The binder covers a mixed surface on its target, a Pseudomonas YafO family toxin from a type II toxin-antitoxin system. Aromatic and aliphatic side chains lie among loops with exposed backbone, alongside several acidic residues. The binder is a nanobody, whose three variable loops are called CDR1, CDR2 and CDR3. All structures and binding effects described here are predicted, and none is measured.

Target sequence: MSAVKVSDLFKESTGWYDFFIDFHDYKLCGDLPDLFGRDEELDLADMFHIHLAATEAVQAKWRAAKLQFRRTKDTDQPEDDFWLIYAYHLLRDEYLLLTILGPDAHSREQWGLICGICIRKL

Starting nanobody: EVQLVESGGGLVQAGGSLRLSCAASGSIDSIFITGWYRQAPGKQRVVVASIFSGGLTSYSNSVKGRFTISRDNAKNTVYLQMNSLKPEDTAVYYCWLLVLAIGRYWGQGTQVTVSS

A model of the two together, with the target as the first chain:
């Protein structure tokens, strides 16, 4: 059975327990919460990001989308652009919630933060 | 309904310091993240610093090491301490906050001008 763990860094966000529950239901039970959008591997091996619908306006837009992959940022609203960052350890069959990035998560400056987190936590 | 009031902007010489404040009022039940954006003349509004309600902070590379974001939960106030100011820091600074799954709110902005 897959496990979901939460890093100390991730616990420094608000509502981290609710994110943990939503992530657990998503990966282990196949439920796609309104908060979650595109889930995609980063260029770093075994690192992934899920786009987050931080406002009701974004959630409403994403509920109309047919595919999870289409649940991505609105180019007119970079302030609503947030990612959940996680890792997956294949041999342990284990997920680790690492952090939330945002606002403007698609900014190249956020990639420096991701690299720093990887070094510290792995 | 949330109202944000910024203060602390002004004119300062390069190398100087300023401290911006943003007081939030109204019905603030659950803040997910708060922080500061800035907009220089003719440029897009960009993130400067943010703080999640759990304490996690983030800074743009251009201000890292010079600016410090903090908050006083008892006063519902977020601060931006700006040290070693440079002319490129000249901008209107906007405080904002976001209530998860509800929406975001902006202050009206405060001008910071750094002269050489």
């Amino acid at each position: 059975m897959s496990a979901v763990k939460v890093s100390d860094l991730f616990k420094e966000s608000t509502g981290w327990y609710d994110f943990f529950i939503d992530f657990h239901d998503y990966k282990l039970c196949g439920d796609l919460p309104d908060l979650f959008g595109r889930d995609e591997e980063l260029d770093l091996a075994d690192m992934f990001h899920i786009h987050l619908a931080a406002t009701e306006a974004v959630q409403a837009k994403w509920r109309a989308a047919k595919l999870q992959f289409r649940r991505t940022k609105d180019t007119d609203q970079p302030e609503d652009d947030f990612w959940l960052i996680y890792a997956y350890h294949l041999l342990r069959d284990e997920y680790l919630l690492l952090t939330i990035l945002g606002p403007d998560a698609h900014s190249r400056e956020q990639w420096g933060l991701i690299c720093g987190i990887c070094i510290r936590k792995l | 309904e949330v109202q944000l009031v910024e203060s602390g902007g002004g004119l300062v010489q390069a190398g100087g310091s300023l401290r911006l404040s943003c007081a939030a009022s109204g019905s603030i039940d659950s803040i997910f993240i708060t922080g500061w954006y800035r907009q220089a003349p003719g440029k897009q509004r960009v993130v400067v610093a943010s703080i999640f309600s759990g304490g996690l902070t983030s800074y743009s590379n251009s201000v890292k090491g010079r600016f410090t974001i903090s908050r006083d939960n008892a006063k519902n106030t977020v601060y931006l301490q700006m040290n070693s100011l440079k002319p490129e820091d000249t901008a209107v600074y906007y405080c904002w906050l976001l209530v998860l799954a509800i929406g975001r709110y902006w202050g009206q902005g405060t001008q910071v001008t750094v002269s050489s």

Numbering runs sequentially along each chain, without an antibody scheme. Each mutant is made from and compared with the running best, initially the starting nanobody.

The first mutant carries I to A at position 33 in CDR1 and F to L at position 52 in CDR2, and comes out behind in the prediction. A33 still meets target F82. The binder's F52 rests against target S13 and I100, whereas L52 only grazes F82, I100 and G102. Both replacements remove nonpolar bulk, a plausible cost despite new contacts with target P103 and T14.

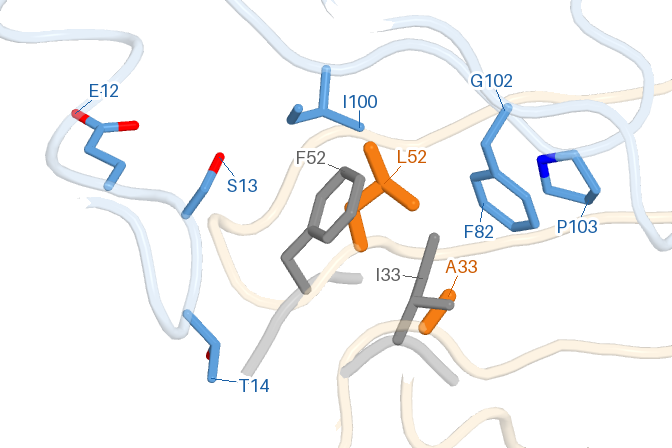
I to A at position 33 and F to L at position 52, with old side chains gray, new ones orange, and target residues including S13, F82 and I100 blue. The close-ups each come from a single predicted structure, whose polar contacts are dashed; the description keeps to bonds found in a majority of the models.

In CDR3, L to N at position 98 with R to L at position 104 is expected to reduce affinity greatly. The binder's L98 lies against target A54, T55 and F82, while R104 hydrogen-bonds to target Q77 and forms salt bridges with E79 and D80. Leucine cannot pair with those charges, but the mutant has no reliable placement, and neither replacement can be singled out.

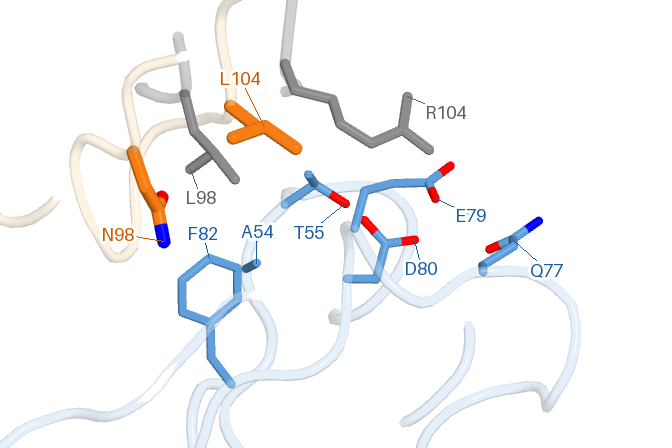
L to N at position 98 and R to L at position 104, with target A54, E79, D80 and F82.

With G to S at position 54 in CDR2 and L to T at position 100 in CDR3, the modelled interface deteriorates sharply. The original glycine skims target E12 to T14, and the leucine touches target F19 and A54. Serine adds bulk and threonine shortens a nonpolar side chain; either could matter, but their contacts cannot be assigned.

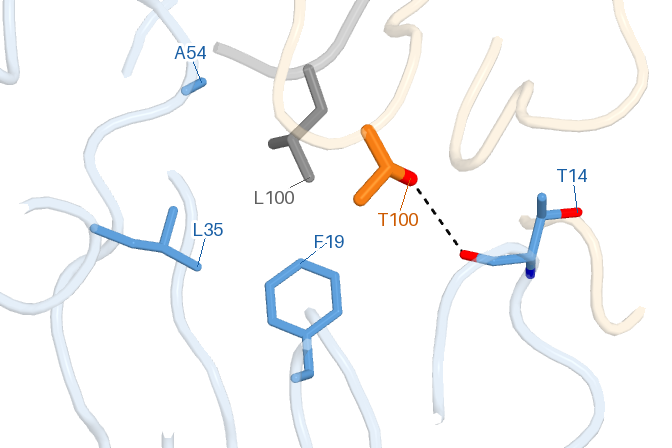
L to T at position 100, with target F19, L35 and A54.

R to P at position 104, alone, is expected to give a much weaker binder. Proline lacks the charge that arginine offers target E79 and D80, and it restricts the backbone. Either might unsettle this version of CDR3, though no dependable complex emerges to show how.

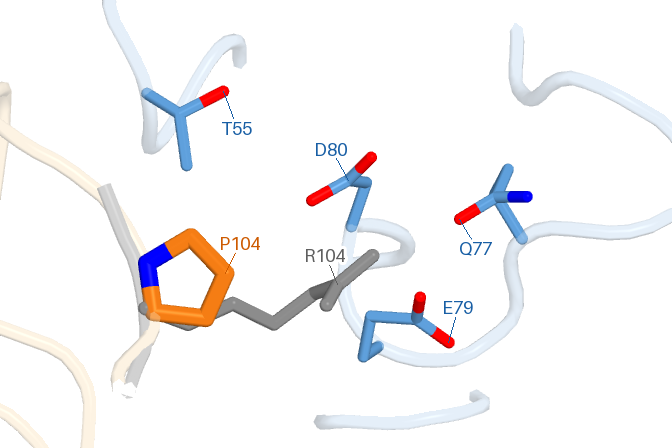
R to P at position 104, with target Q77, E79 and D80.

The CDR2 pair S to T at position 53 and L to F at position 56 falls far behind in the prediction. Binder S53 hydrogen-bonds to target T14, and L56 sits against target L9 and E12, also bonding to the E12 backbone. Larger side chains may crowd this patch, but the mutant's placement is uncertain.

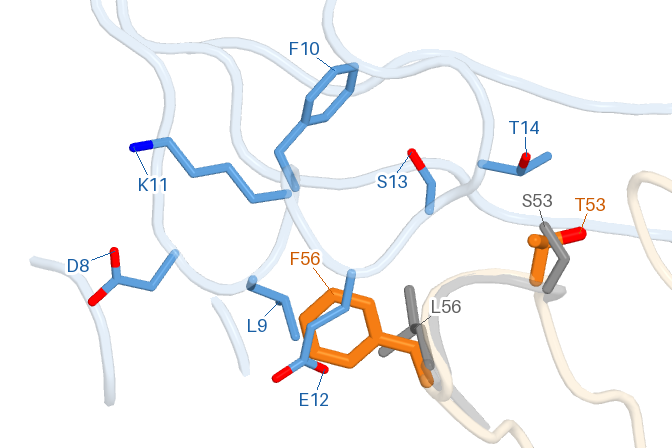
S to T at position 53 and L to F at position 56, laid onto the earlier pose, with target L9, E12 and T14.

L to N at position 100 is expected to reduce affinity severely. A polar amide replaces the hydrocarbon that meets target F19 and A54. Its own contacts are unresolved, but asparagine is plausibly a poor partner for these nonpolar groups.

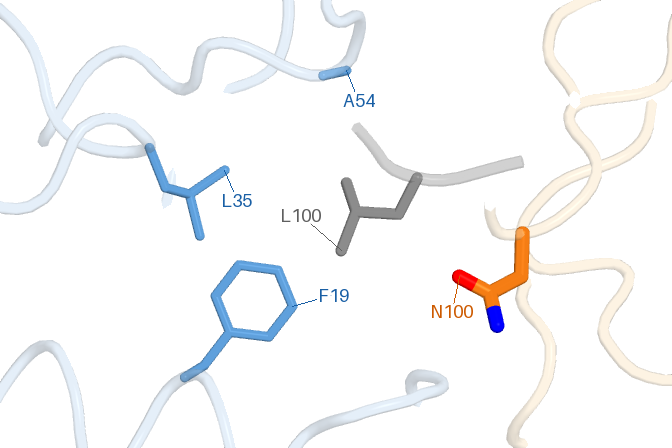
L to N at position 100, laid onto the earlier pose, with target F19, L35 and A54.

L to V at position 100 also comes out far behind in the prediction, without a trustworthy pose. Valine is nonpolar, but shorter and branched nearer the backbone. Taken with threonine and asparagine, it suggests that meeting target F19 and A54 takes leucine's reach and shape as well as its hydrophobicity.

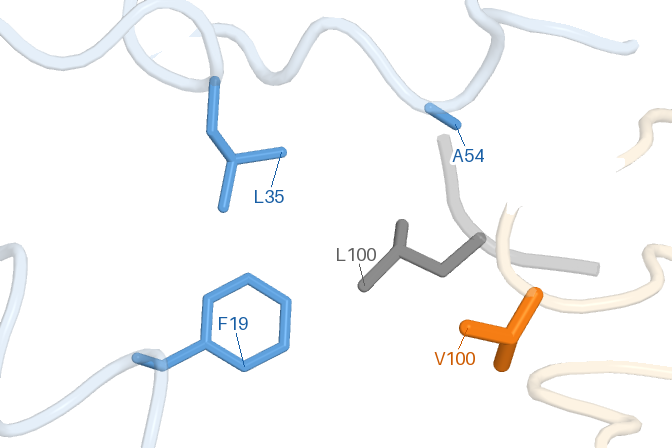
L to V at position 100, laid onto the earlier pose, with target F19, L35 and A54.

F to L at position 52 with A to G at position 101 in CDR3 is expected to enhance affinity, and both pass into the running best. G101 keeps alanine's backbone hydrogen bonds to target A54 and E56 and adds others to A53 and Q59, perhaps because glycine lets the loop fit more closely. L52 only brushes target T99, I100 and L101.

The pose also shifts. Binder I31 gains contact with target F10 and F19 and a backbone bond to T14, while binder F32 leaves target F19 and F82, and binder L100 leaves A54. Neither replacement can take sole credit.

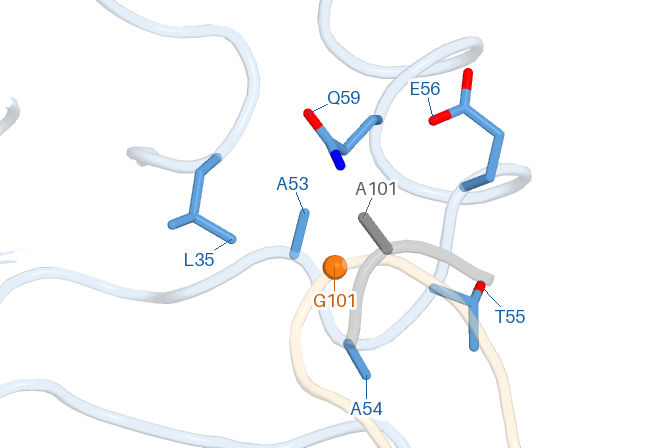
A to G at position 101, with target A53, A54, E56 and Q59.

In CDR1, D to F at position 29 with I to A at position 33 is expected to make a far weaker binder. The aspartate lies at the fringe of target T14 and G15, and the isoleucine leans on target F82. Trimming that nonpolar contact may be costly, but the mutant cannot be placed reliably, and the added ring may contribute.

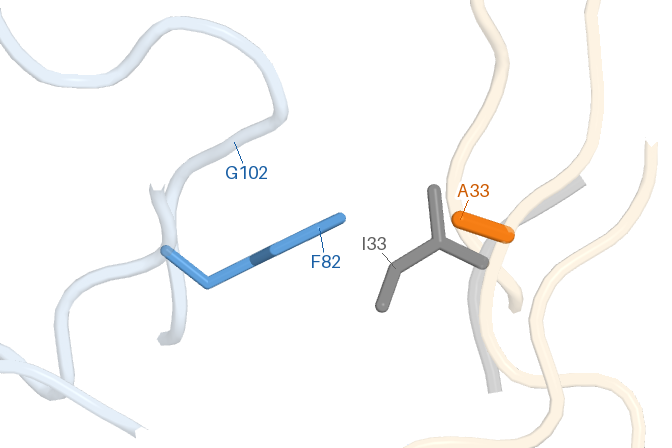
I to A at position 33, with target F82 and G102.

After S to A at position 53 and I to W at position 102 in CDR3, the modelled interface deteriorates markedly. Alanine lacks the hydroxyl that bonds to target S13, although its backbone bonds there and it touches target I100. Tryptophan lies against target E56 without isoleucine's backbone hydrogen bond. The new packing may be poor compensation for the lost bonds.

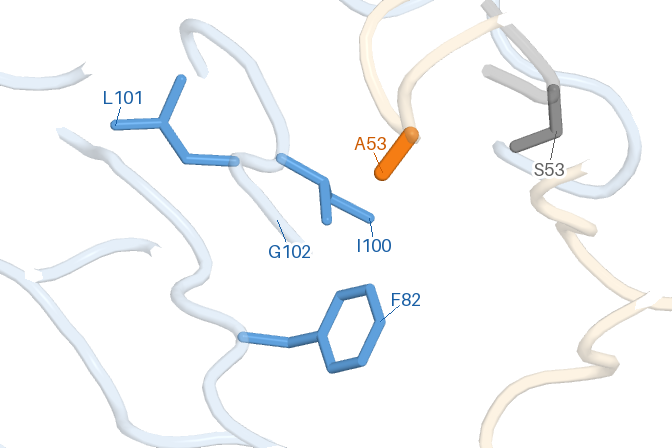
S to A at position 53, with the old binder laid onto the new pose, beside target F82, I100 and G102.

S to Y at position 50 in CDR2 with G to S at position 101 comes out behind in the prediction. Tyrosine firms up a faint contact with target G102 and P103 and hydrogen-bonds to Q110. Binder S101, like the earlier alanine, lacks the backbone bond to target A53, suggesting that even a small side chain here hinders the fit.

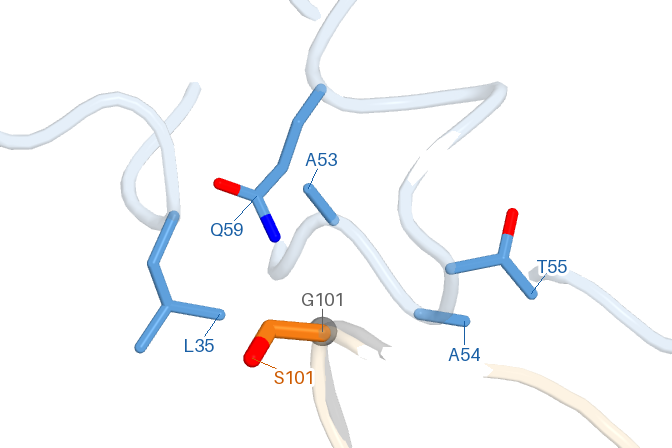
G to S at position 101, with target A53, A54 and Q59.

I to T at position 31 in CDR1 is expected to reduce affinity substantially. Isoleucine nestles among target F10, G15, F19 and I100, of which threonine retains only F19. Threonine keeps the backbone bond to target T14 and adds another hydrogen bond there, but this apparently cannot repay the lost nonpolar burial.

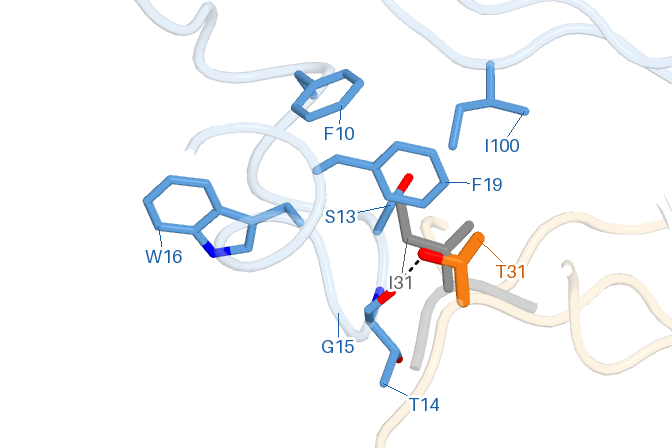
I to T at position 31, with target F10, T14, F19 and I100.

D to N at position 29 with S to I at position 50 leaves predicted affinity about the same, and neither is kept. Asparagine stays as marginal to target T14 and G15 as aspartate, while isoleucine makes fuller contact than serine with target P103. An added contact need not bring a benefit.

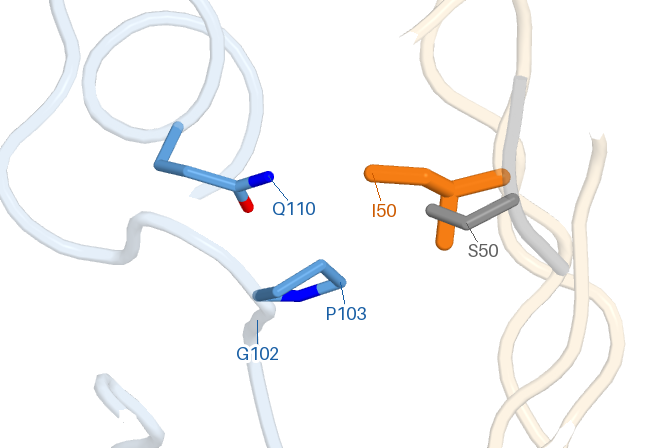
S to I at position 50, with target G102, P103 and Q110.

With I to P at position 33, the modelled interface deteriorates greatly. Proline still touches target F82, but binder I31 loses target F10, and binder L100 trades target L52 for F82 and I100. Proline's constrained backbone may disturb how the neighbouring CDR1 residues sit.

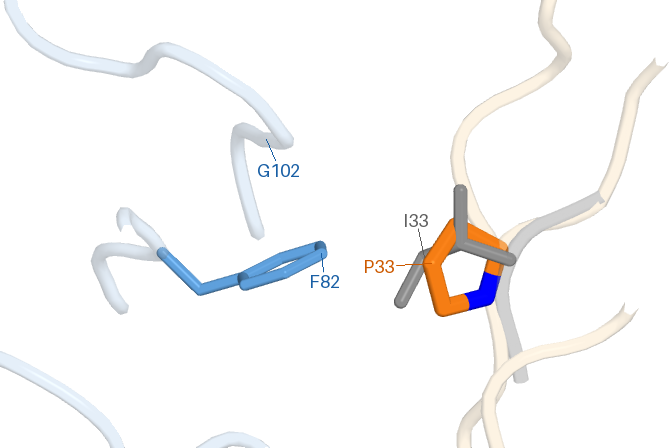
I to P at position 33, with target F82 and G102.

L to M at position 56 with R to P at position 104 comes out roughly level in the prediction, so the running best stands. Methionine keeps target T99 and I117 and exchanges L113 for L9. Proline gives up arginine's bonds to target E79 and D80 and scarcely reaches T55. New contacts from framework Y37 and V47 to target P103 may compensate, but it is unclear why proline is tolerated here and so costly in the starting design.

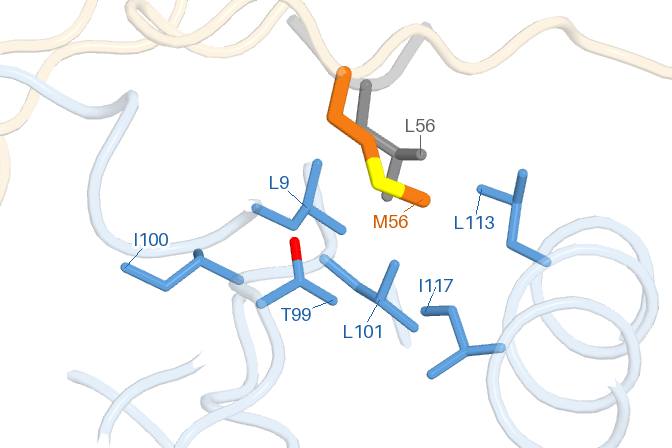
L to M at position 56, with target L9, T99, L113 and I117.

R to G at position 104 is expected to yield a much weaker binder, and no convincing complex is found. Glycine cannot reproduce arginine's salt bridge to target D80 or its hydrogen bond to the E79 backbone. Since proline can forgo these in one setting, added loop flexibility may also be involved.

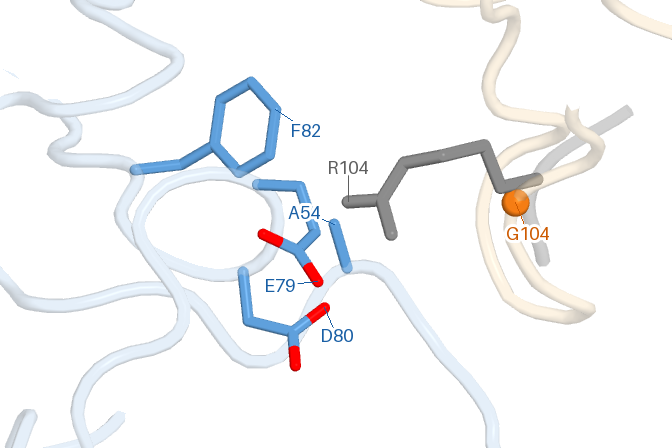
R to G at position 104, with target E79, D80 and F82.

L to N at position 98, alone, is expected to enhance affinity and joins the running best. Asparagine preserves leucine's contacts with target A54 and F82 and adds a hydrogen bond to the A54 backbone, a likely source of the gain. Elsewhere, contacts form with target W16, P103 and E109, while binder L100 loses target F19 and L52. The earlier mutant containing N98 also lacks R104 and has a different parent, so context probably matters.

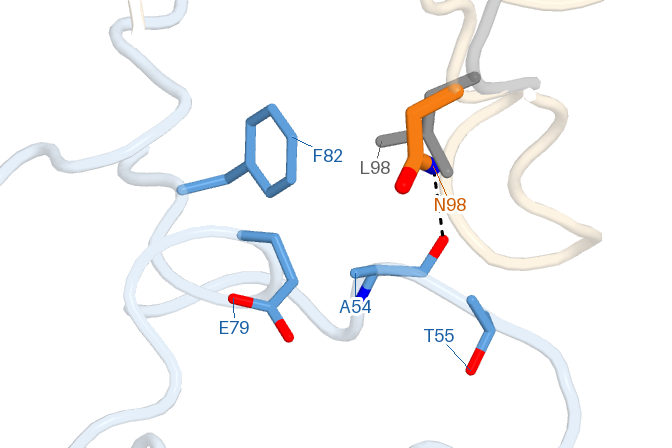
L to N at position 98, with target A54, T55 and F82.

T to M at position 34 in CDR1 with L to I at position 56 lands far behind in the prediction. The threonine has no consistent target contact, whereas the leucine fits against target L9, T99 and L113. Methionine might disturb the nanobody itself, or isoleucine's branching might spoil the fit; without a reliable pose, the cause stays open.

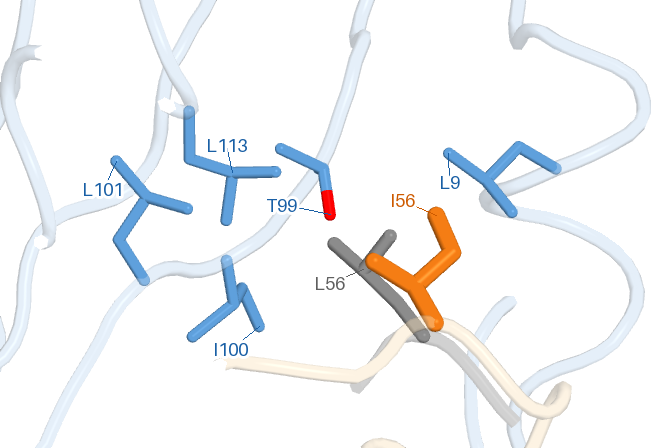
L to I at position 56, laid onto the earlier pose, with target L9, T99 and L113.

I to A at position 33, by itself, is expected to reduce affinity sharply. The new contacts are uncertain, but a methyl group offers target F82 much less surface than isoleucine does. Every mutant altering this position fares worse, which suggests that isoleucine's size and shape matter.

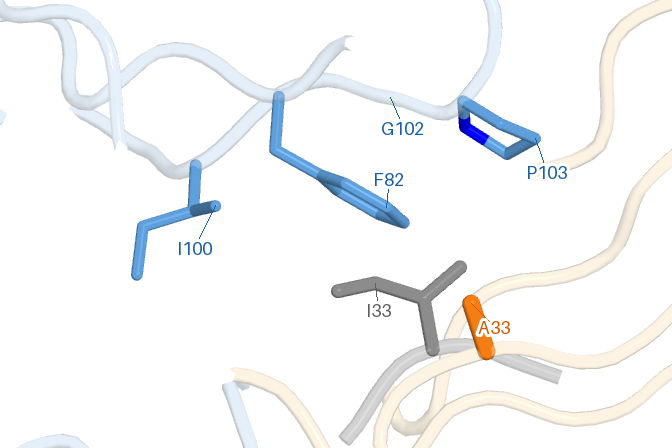
I to A at position 33, with target F82, I100 and P103.

The overall best design carries F to L at position 52, L to N at position 98 and A to G at position 101. It comes out far ahead of the starting nanobody in the prediction, with moderate confidence in its modelled interface.

Final nanobody: EVQLVESGGGLVQAGGSLRLSCAASGSIDSIFITGWYRQAPGKQRVVVASILSGGLTSYSNSVKGRFTISRDNAKNTVYLQMNSLKPEDTAVYYCWLNVLGIGRYWGQGTQVTVSS

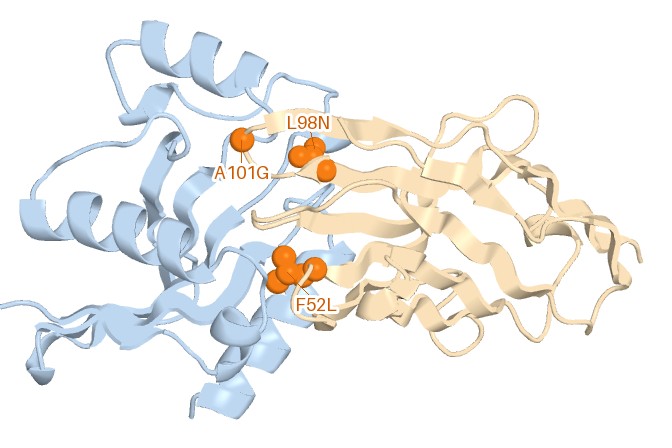
The whole final complex, with the target pale blue, the binder pale orange and the side chains that differ from the start as orange spheres.

The predictions favor a binder that covers this target's nonpolar patches with sizeable aliphatic side chains. Binder I31 sits among target F10, W16, F19 and I100, and binder I33 meets F82. The binder's L100 lies against target F82 and I100, its L52 against I100, and its L56 against L9, T99 and L113. Binder Y37 and W96 add aromatic contact with target P103.

Along target A53 to E56, the predictions favor hydrogen bonds to the backbone, supplied by the binder's asparagine at 98, glycine at 101 and main chain at 102. Arginine at binder position 104 complements target E79 and D80, although proline is tolerated in one combination.

They disfavor shorter or polar side chains at binder positions 31 and 100, alanine or proline at 33, and glycine at 104. Mutants with extra bulk at 50 show no predicted gain. A polar replacement looks most promising where it adds a hydrogen bond while preserving the packing already there.